Engineer: The target is germin, from bacteria, with this sequence: MKIIKNGTQPYIKEQLKDYFTGDVGLDMLFEADEPSNVSFGHVNFMPESRTKWHTHPRGQILIVTSGQGYIQIEGEDKEYIKCGDIVWIDANEKHWHGATKTTKMSHIAIQENKNGNNVTWLEEVSNQEYLL

The starting nanobody, numbered sequentially along its chain, is: QVQLQESGGGLVQAGGSLRLSCAASGTILSKNQVGWYRQAPGKEREFVATIPPFGFIRYADSVKGRFTISRDNAKNTVYLQMNSLKPEDTAVYYCAVWVLGYAGDPYWGQGTQVTVSS

Co-folded model of the target and the binder:
Amino acid sequence: MKIIKNGTQPYIKEQLKDYFTGDVGLDMLFEADEPSNVSFGHVNFMPESRTKWHTHPRGQILIVTSGQGYIQIEGEDKEYIKCGDIVWIDANEKHWHGATKTTKMSHIAIQENKNGNNVTWLEEVSNQEYLL
Amino acid sequence: QVQLQESGGGLVQAGGSLRLSCAASGTILSKNQVGWYRQAPGKEREFVATIPPFGFIRYADSVKGRFTISRDNAKNTVYLQMNSLKPEDTAVYYCAVWVLGYAGDPYWGQGTQVTVSS
Repeated sequence: MKIIKNGTQPYIKEQLKDYFTGDVGLDMLFEADEPSNVSFGHVNFMPESRTKWHTHPRGQILIVTSGQGYIQIEGEDKEYIKCGDIVWIDANEKHWHGATKTTKMSHIAIQENKNGNNVTWLEEVSNQEYLL
Repeated sequence: QVQLQESGGGLVQAGGSLRLSCAASGTILSKNQVGWYRQAPGKEREFVATIPPFGFIRYADSVKGRFTISRDNAKNTVYLQMNSLKPEDTAVYYCAVWVLGYAGDPYWGQGTQVTVSS
């Protein structure tokens, strides 16, 4: 059994700048040993901040832990999400998520590795796309 | 166009050590996820280790505690330190990089042969 204690890991921010837009940080990470392929992150988004477009080879679960934000699948309308919501994103679906224009958002992200990789990062979500 | 060059392979006795290097131009290895993979004759390419741009370094169970992946940003180089080598580690070792903004497969190097004699 492993217990990942909140507040015991370094806050990660600088390394995210190429993969996120705006002020975003990670305060908790976990990766399971085999036979599981699960990885876990707790992500904190300041207002207007968001991911780049990306995909996951085995899908992703988001669990919103505080605040409110958006998620969008390429080619679909932007969806509002808030604390308590759970989102399932299918394998290889191109998407982004982040905070609203005026409020913060935090969520747990859970994804699985396939051959050592769990994500493909794509282009930035422009301000125009974000505000639609 | 991304070009990766592996080096440091060779012949070594069981129990010995080797250090593999993966080099590329610019900052591509310092800013992206980089991995080491290996392929023995007649087998599929298998995962060895990855170093992500953020988050945890990952290792295959078969190499945990023996291999260490690392990144030298000043030299724009990723290393695989292989200790306590076993004959089953014999393979061609490949460097791979997942370049930000590219969908699909990673870029692969040409590989470097590692042979571990008993």

Analyst: However plausible they look, all the structures and binding effects here are predicted, not measured.

Engineer: What does Leu100His do in the binder's CDR3?

Analyst: Predicted affinity decreases. Leucine lies against the target's Asp18, Tyr19 and Trp121. Histidine keeps those neighbours, reaches Lys52 and hydrogen-bonds to the Asp18 backbone. Burying a polar ring beside two aromatics may cost more than that bond returns. The starting design remains the reference.

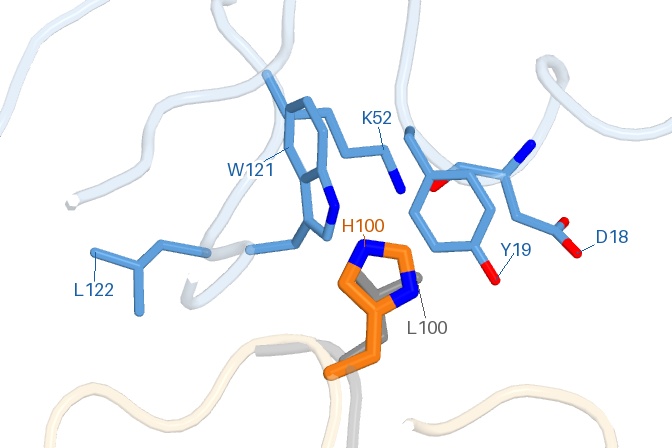
Leu100His beside target Asp18, Tyr19 and Trp121, with the old side chain gray, the new one orange and target residues blue. Throughout, dashed lines are the polar contacts of just the one model drawn; the description keeps to bonds found in a majority of the models.

Engineer: How about Asn32Val/Gly101His?

Analyst: Predicted affinity decreases sharply, and no reliable binding arrangement emerges. In CDR1, Asn32 only grazes the target's Tyr19, while Gly101 in CDR3 makes a backbone-to-backbone hydrogen bond with target Trp121. A side chain could disturb that close approach, but either substitution might be responsible.

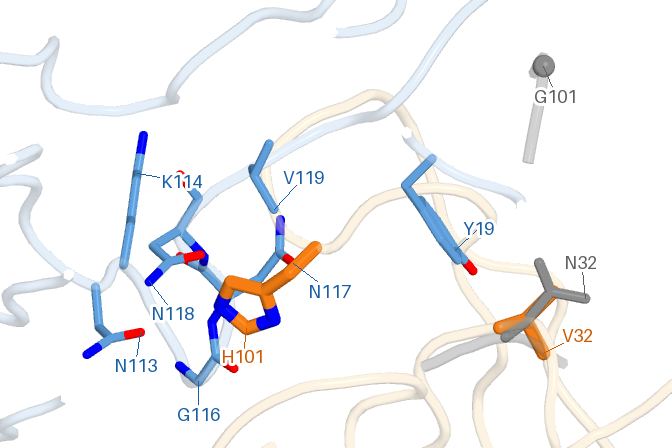
Asn32Val/Gly101His overlaid on the reference pose, near target Tyr19 and Asn117.

Engineer: What happens with Phe54Leu/Leu100Arg?

Analyst: There is a large decrease in predicted affinity, with no dependable pose. Phe54 in CDR2 sits in a hydrophobic cluster formed by the target's Leu16, Tyr19, Phe20, Leu26 and Trp121. Leucine would fill it less fully, and arginine would bring a charge beside the same Tyr19 and Trp121. Their effects can't be separated.

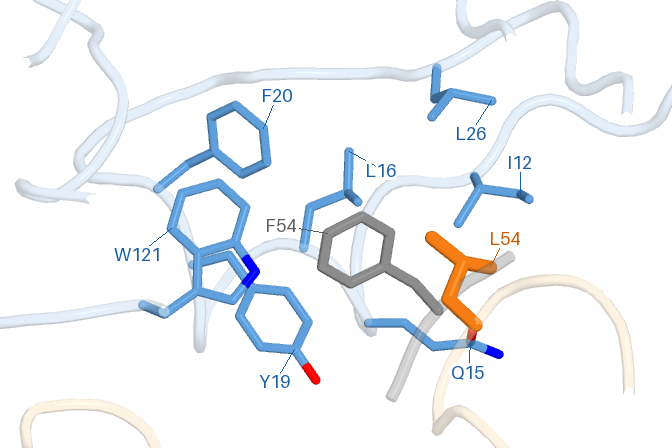
Phe54Leu among target Leu16, Tyr19, Phe20, Leu26 and Trp121.

Engineer: And Phe54Trp/Phe56Tyr/Gly104Ser?

Analyst: Predicted affinity decreases steeply, leaving the docking uncertain. Two CDR2 rings change together: Phe54 in the cluster, and Phe56, which rests on the target's Leu29, Phe30 and Glu31. Gly104 in CDR3 has no consistent contact, though it could influence the loop's shape. No single substitution can be blamed.

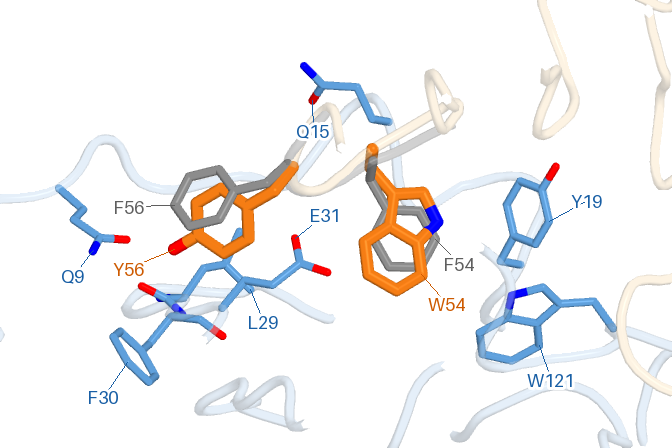
Phe54Trp and Phe56Tyr overlaid on the reference pose, near target Tyr19, Leu29, Phe30 and Trp121.

Engineer: What does Arg58Tyr do on its own?

Analyst: It decreases predicted affinity greatly, and the complex no longer models convincingly. This CDR2 arginine forms a salt bridge with the target's Glu31 and a hydrogen bond with Asn113, lying against both. Tyrosine cannot supply the positive charge, which probably helps anchor the binder.

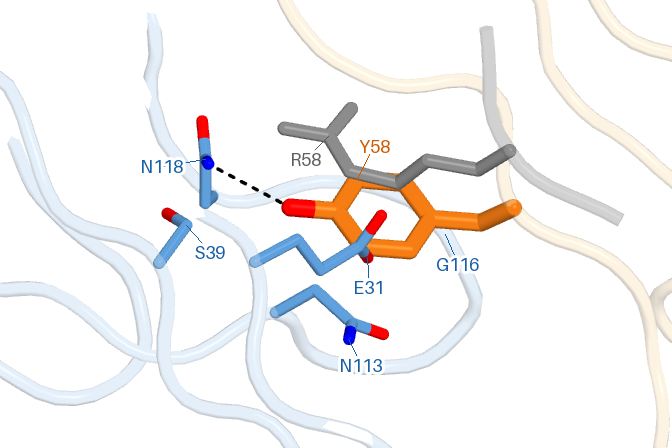
Arg58Tyr near target Glu31, Asn113 and Gly116.

Engineer: Where does Gly55Gln/Leu100Tyr land?

Analyst: Far below the reference: predicted affinity decreases, and no trustworthy pose is found. Gly55, between the CDR2 phenylalanines, just brushes target Leu29. Glutamine could restrict the loop, or tyrosine could fit poorly where leucine meets target Asp18, Tyr19 and Trp121.

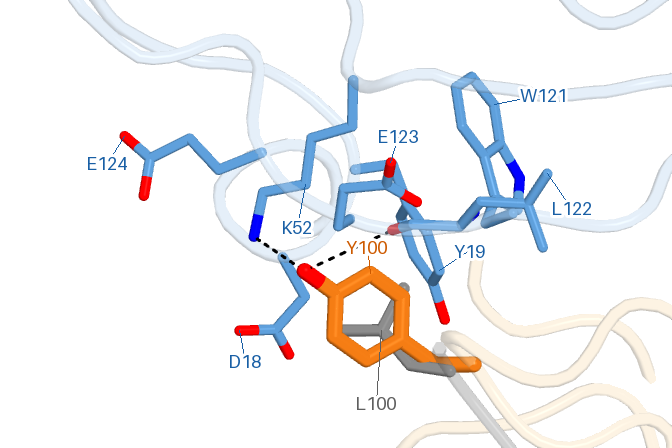
Leu100Tyr near target Asp18, Tyr19, Lys52 and Trp121.

Engineer: What about Asn32Thr?

Analyst: The decrease in predicted affinity is large, and the binder's placement becomes unclear. Asn32's faint contact with target Tyr19 doesn't explain this. An effect on the shape of CDR1 is possible.

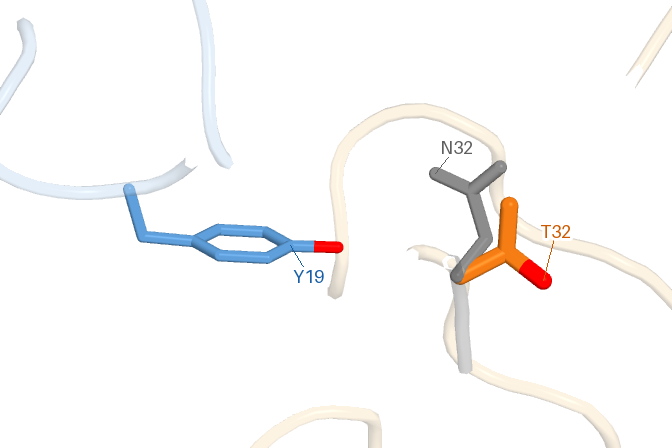
Asn32Thr overlaid on the reference pose, beside target Tyr19.

Engineer: How does Gly55Tyr fare?

Analyst: Predicted affinity decreases. Tyrosine rests against target Leu29, which glycine hardly reached, and binder Arg58 gains a salt bridge to target Glu34. Those gains don't account for the result. Glycine may allow a backbone turn that other residues adopt less easily.

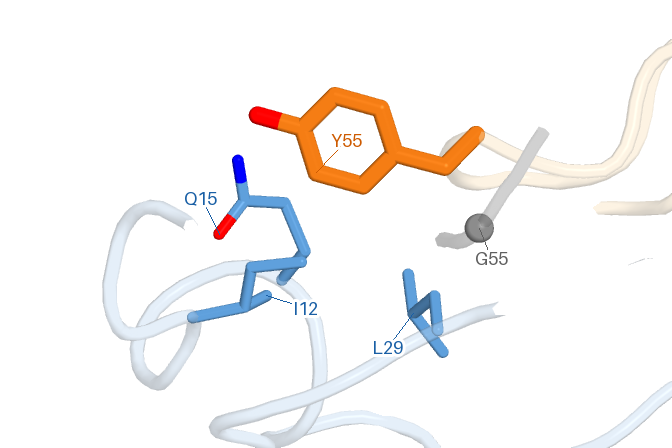
Gly55Tyr near target Ile12, Gln15 and Leu29.

Engineer: And Gly55Asp/Tyr102Trp?

Analyst: This pair brings a major decrease in predicted affinity, without a credible pose. Aspartate replaces the flexible glycine with a charge near the target's hydrophobic Leu29. Tryptophan enlarges a CDR3 residue that only skims target Thr120, Trp121 and Leu122. Either could be the cause.

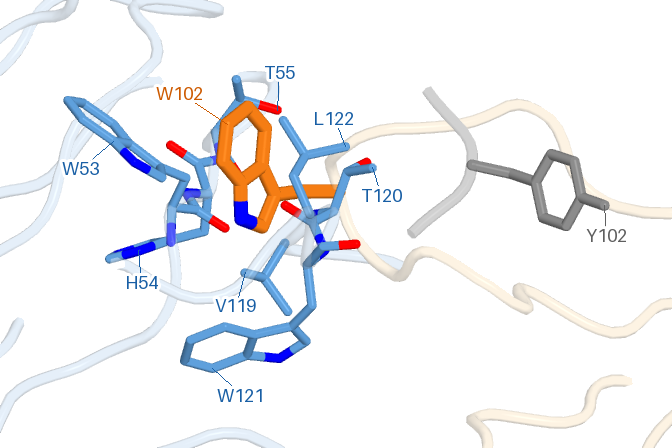
Tyr102Trp overlaid on the reference pose, near target Thr120, Trp121 and Leu122.

Engineer: What comes of Phe54Gly?

Analyst: Predicted affinity decreases drastically, and the model cannot place the binder with confidence. Glycine removes the whole ring from among target Leu16, Tyr19, Phe20, Leu26 and Trp121. As the only substitution, it suggests that filling this cluster is central to the interface.

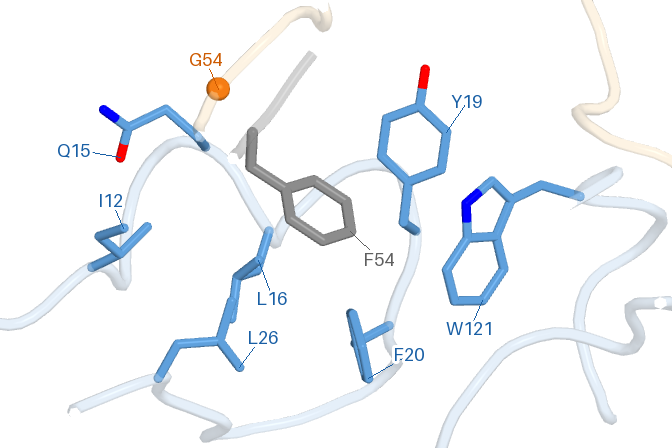
Phe54Gly overlaid on the reference pose, among target Leu16, Tyr19, Phe20 and Trp121.

Engineer: How about Lys31Asn/Phe54Trp?

Analyst: Predicted affinity increases, and this variant becomes the reference. In CDR1, Asn31 keeps lysine's backbone hydrogen bond to target Tyr19 and adds a bond to Asp18. Trp54 retains phenylalanine's partners and extends to target Gln15, plausibly filling the cluster better. Binder Arg58 also picks up a salt bridge with target Glu34. The credit can't be divided, but tryptophan can evidently be accommodated, despite the earlier triple variant.

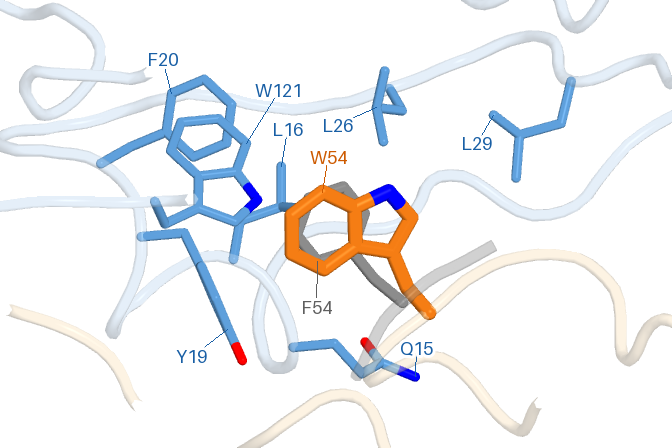
Phe54Trp among target Gln15, Leu16, Tyr19, Phe20, Leu26 and Trp121.

Engineer: What does Asn32Leu do to that reference?

Analyst: It causes a steep decrease in predicted affinity, with no settled pose. As with threonine, the loss is out of proportion to asparagine's light touch on target Tyr19, so the contacts offer no explanation.

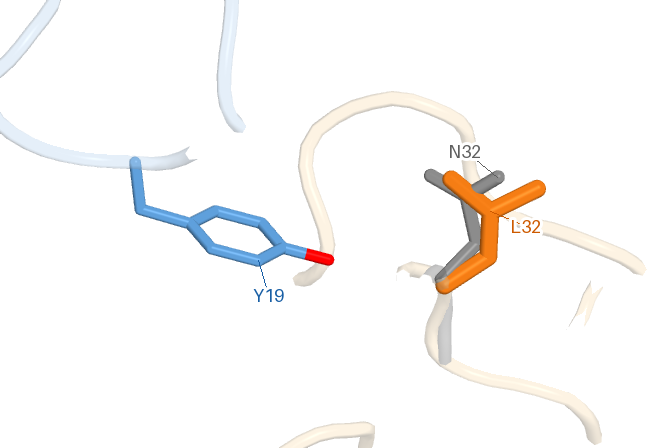
Asn32Leu overlaid on the reference pose, beside target Tyr19.

Engineer: And Gly55Ala/Val99Thr?

Analyst: Predicted affinity decreases heavily, and the binding arrangement is unresolved. Gly55 and CDR3's Val99 only graze the target, at Leu29 and Trp121 respectively. Alanine adds a methyl group and threonine swaps one for a hydroxyl, so loop conformation seems a likelier cause than lost contact.

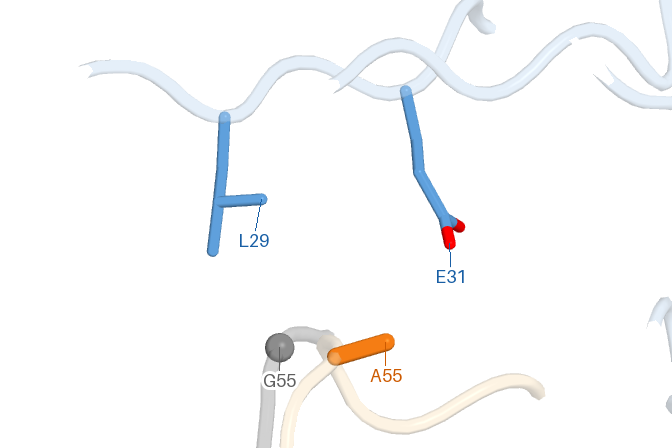
Gly55Ala overlaid on the reference pose, near target Leu29 and Glu31.

Engineer: What happens with Asn31Val/Phe56Asp?

Analyst: A large decrease in predicted affinity follows, with no convincing complex. Valine's side chain cannot reproduce Asn31's hydrogen bond to target Asp18. Aspartate removes the ring lying on target Leu29 and Phe30 and puts a negative charge near Glu31. Both could contribute.

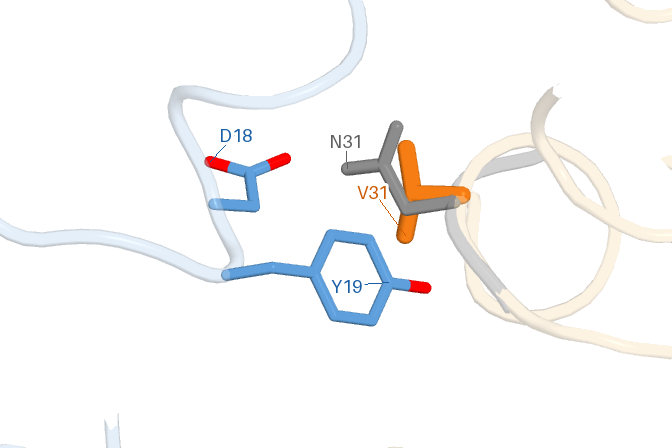
Asn31Val overlaid on the reference pose, near target Asp18 and Tyr19.

Engineer: How does Leu100Phe/Tyr102Leu/Gly104Ile fare?

Analyst: Predicted affinity decreases greatly, and no pose is reliable. Of these CDR3 residues, only Leu100 has substantial contact, with target Asp18, Tyr19 and Trp121. Tyr102 skims the target strand from Thr120 to Leu122, and Gly104 brushes Thr120. Every replacement is hydrophobic, so shape may be the problem, but none is isolated.

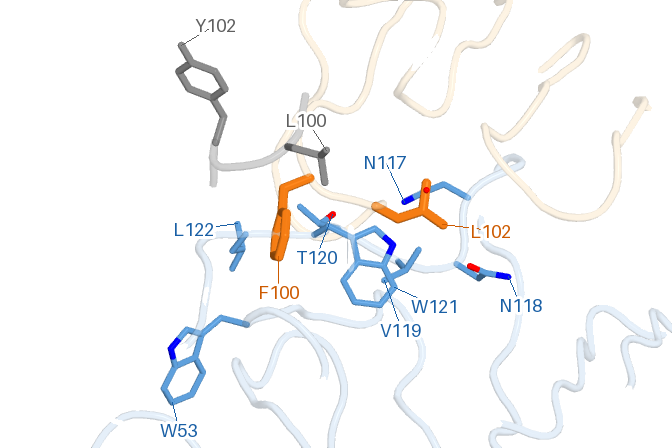
Leu100Phe and Tyr102Leu overlaid on the reference pose, near target Thr120, Trp121 and Leu122.

Engineer: What about Phe56Tyr alone?

Analyst: Predicted affinity decreases sharply, and the docking becomes doubtful. Only a hydroxyl is added to the ring lying on target Leu29, Phe30 and Glu31. That group needs room and a polar partner, but without a dependable pose it is unclear whether it lacks either.

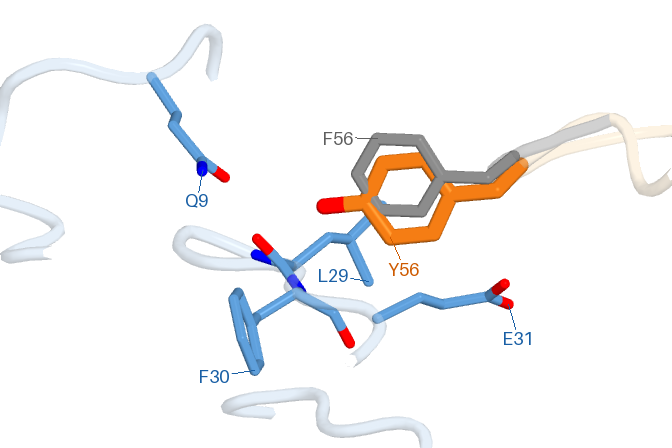
Phe56Tyr overlaid on the reference pose, near target Leu29, Phe30 and Glu31.

Engineer: And Thr50Val?

Analyst: This one increases predicted affinity and becomes the reference. In CDR2, threonine lies against target Gly116 and hydrogen-bonds to its backbone. Valine, similar in shape but nonpolar, keeps the contact without the bond. Binder Arg58 now bonds to the Gly116 backbone and gives up its salt bridge to target Glu34. Removing the hydroxyl may free that backbone for arginine.

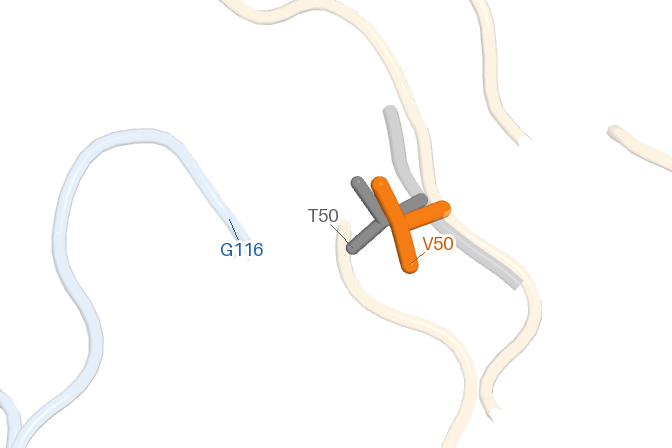
Thr50Val beside target Gly116.

Engineer: What does Asn32Leu/Phe56Tyr/Tyr102Arg do?

Analyst: Predicted affinity increases, making this the reference. Tyr56 keeps the contacts with target Leu29, Phe30 and Glu31 and adds a hydrogen bond to the Leu29 backbone. The binder's framework Phe47 gains a backbone hydrogen bond to target Asn115. Leu32 still only grazes target Tyr19, and Arg102 brushes Trp121 and Leu122, where tyrosine just reached Trp121.

Asn32Leu and Phe56Tyr each caused a large decrease alone, before Val50 was present. Their effects appear to depend on Val50, Arg102 or each other, and the contacts don't reveal which.

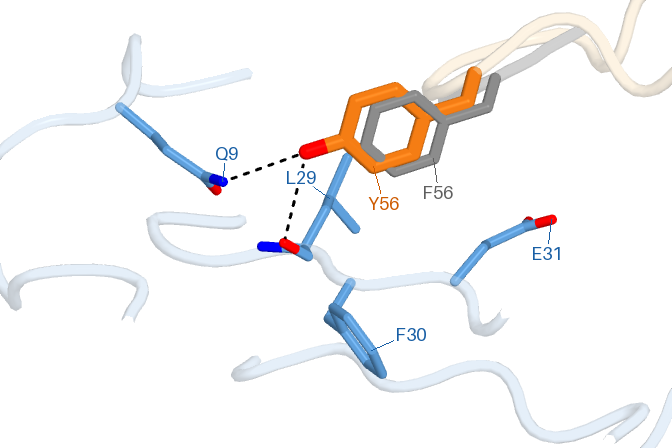
Phe56Tyr near target Gln9, Leu29, Phe30 and Glu31.

Engineer: Which design is best overall?

Analyst: That last variant, carrying Lys31Asn/Asn32Leu/Thr50Val/Phe54Trp/Phe56Tyr/Tyr102Arg. Its predicted affinity is far above that of the start, and its interface is modelled with confidence. Its sequence is: QVQLQESGGGLVQAGGSLRLSCAASGTILSNLQVGWYRQAPGKEREFVAVIPPWGYIRYADSVKGRFTISRDNAKNTVYLQMNSLKPEDTAVYYCAVWVLGRAGDPYWGQGTQVTVSS

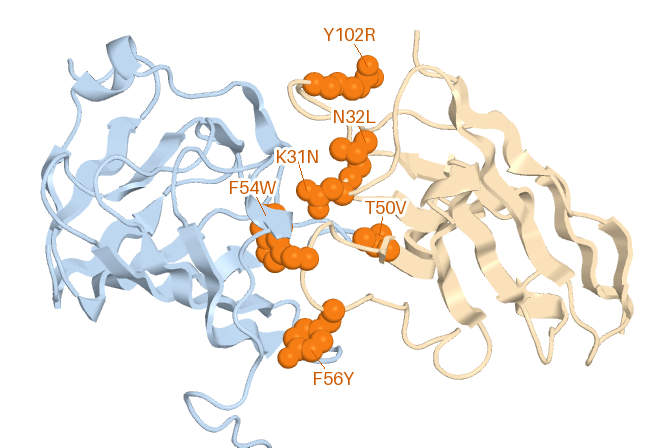
The whole final complex, with the target pale blue, the binder pale orange and side chains that differ from the start as orange spheres.

Engineer: So what does this target want from a binder?

Analyst: The predictions favor a large aromatic at binder position 54, filling the cluster around target Tyr19 and Trp121, and another ring at 56, over target Leu29 and Phe30. They favor arginine at 58, paired with target Glu31, and leucine at 100, against target Asp18 and Tyr19. Nonpolar valine suits position 50, and asparagine at 31, introduced together with Trp54, hydrogen-bonds to the target's Gln15, Asp18 and Tyr19.

The target loop from Asn115 to Asn117 is held by hydrogen bonds from binder Gln33, Tyr37, Phe47 and Arg58, with Trp98 lying against Asn117. Of these, only Arg58 is varied.

The predictions argue against emptying position 54, losing the charge at 58, or replacing Leu100 or Gly55, although much of the evidence for those last two comes from combined substitutions. Leu32 and Tyr56 are favored only in the final combination, so neither should be assumed to help alone.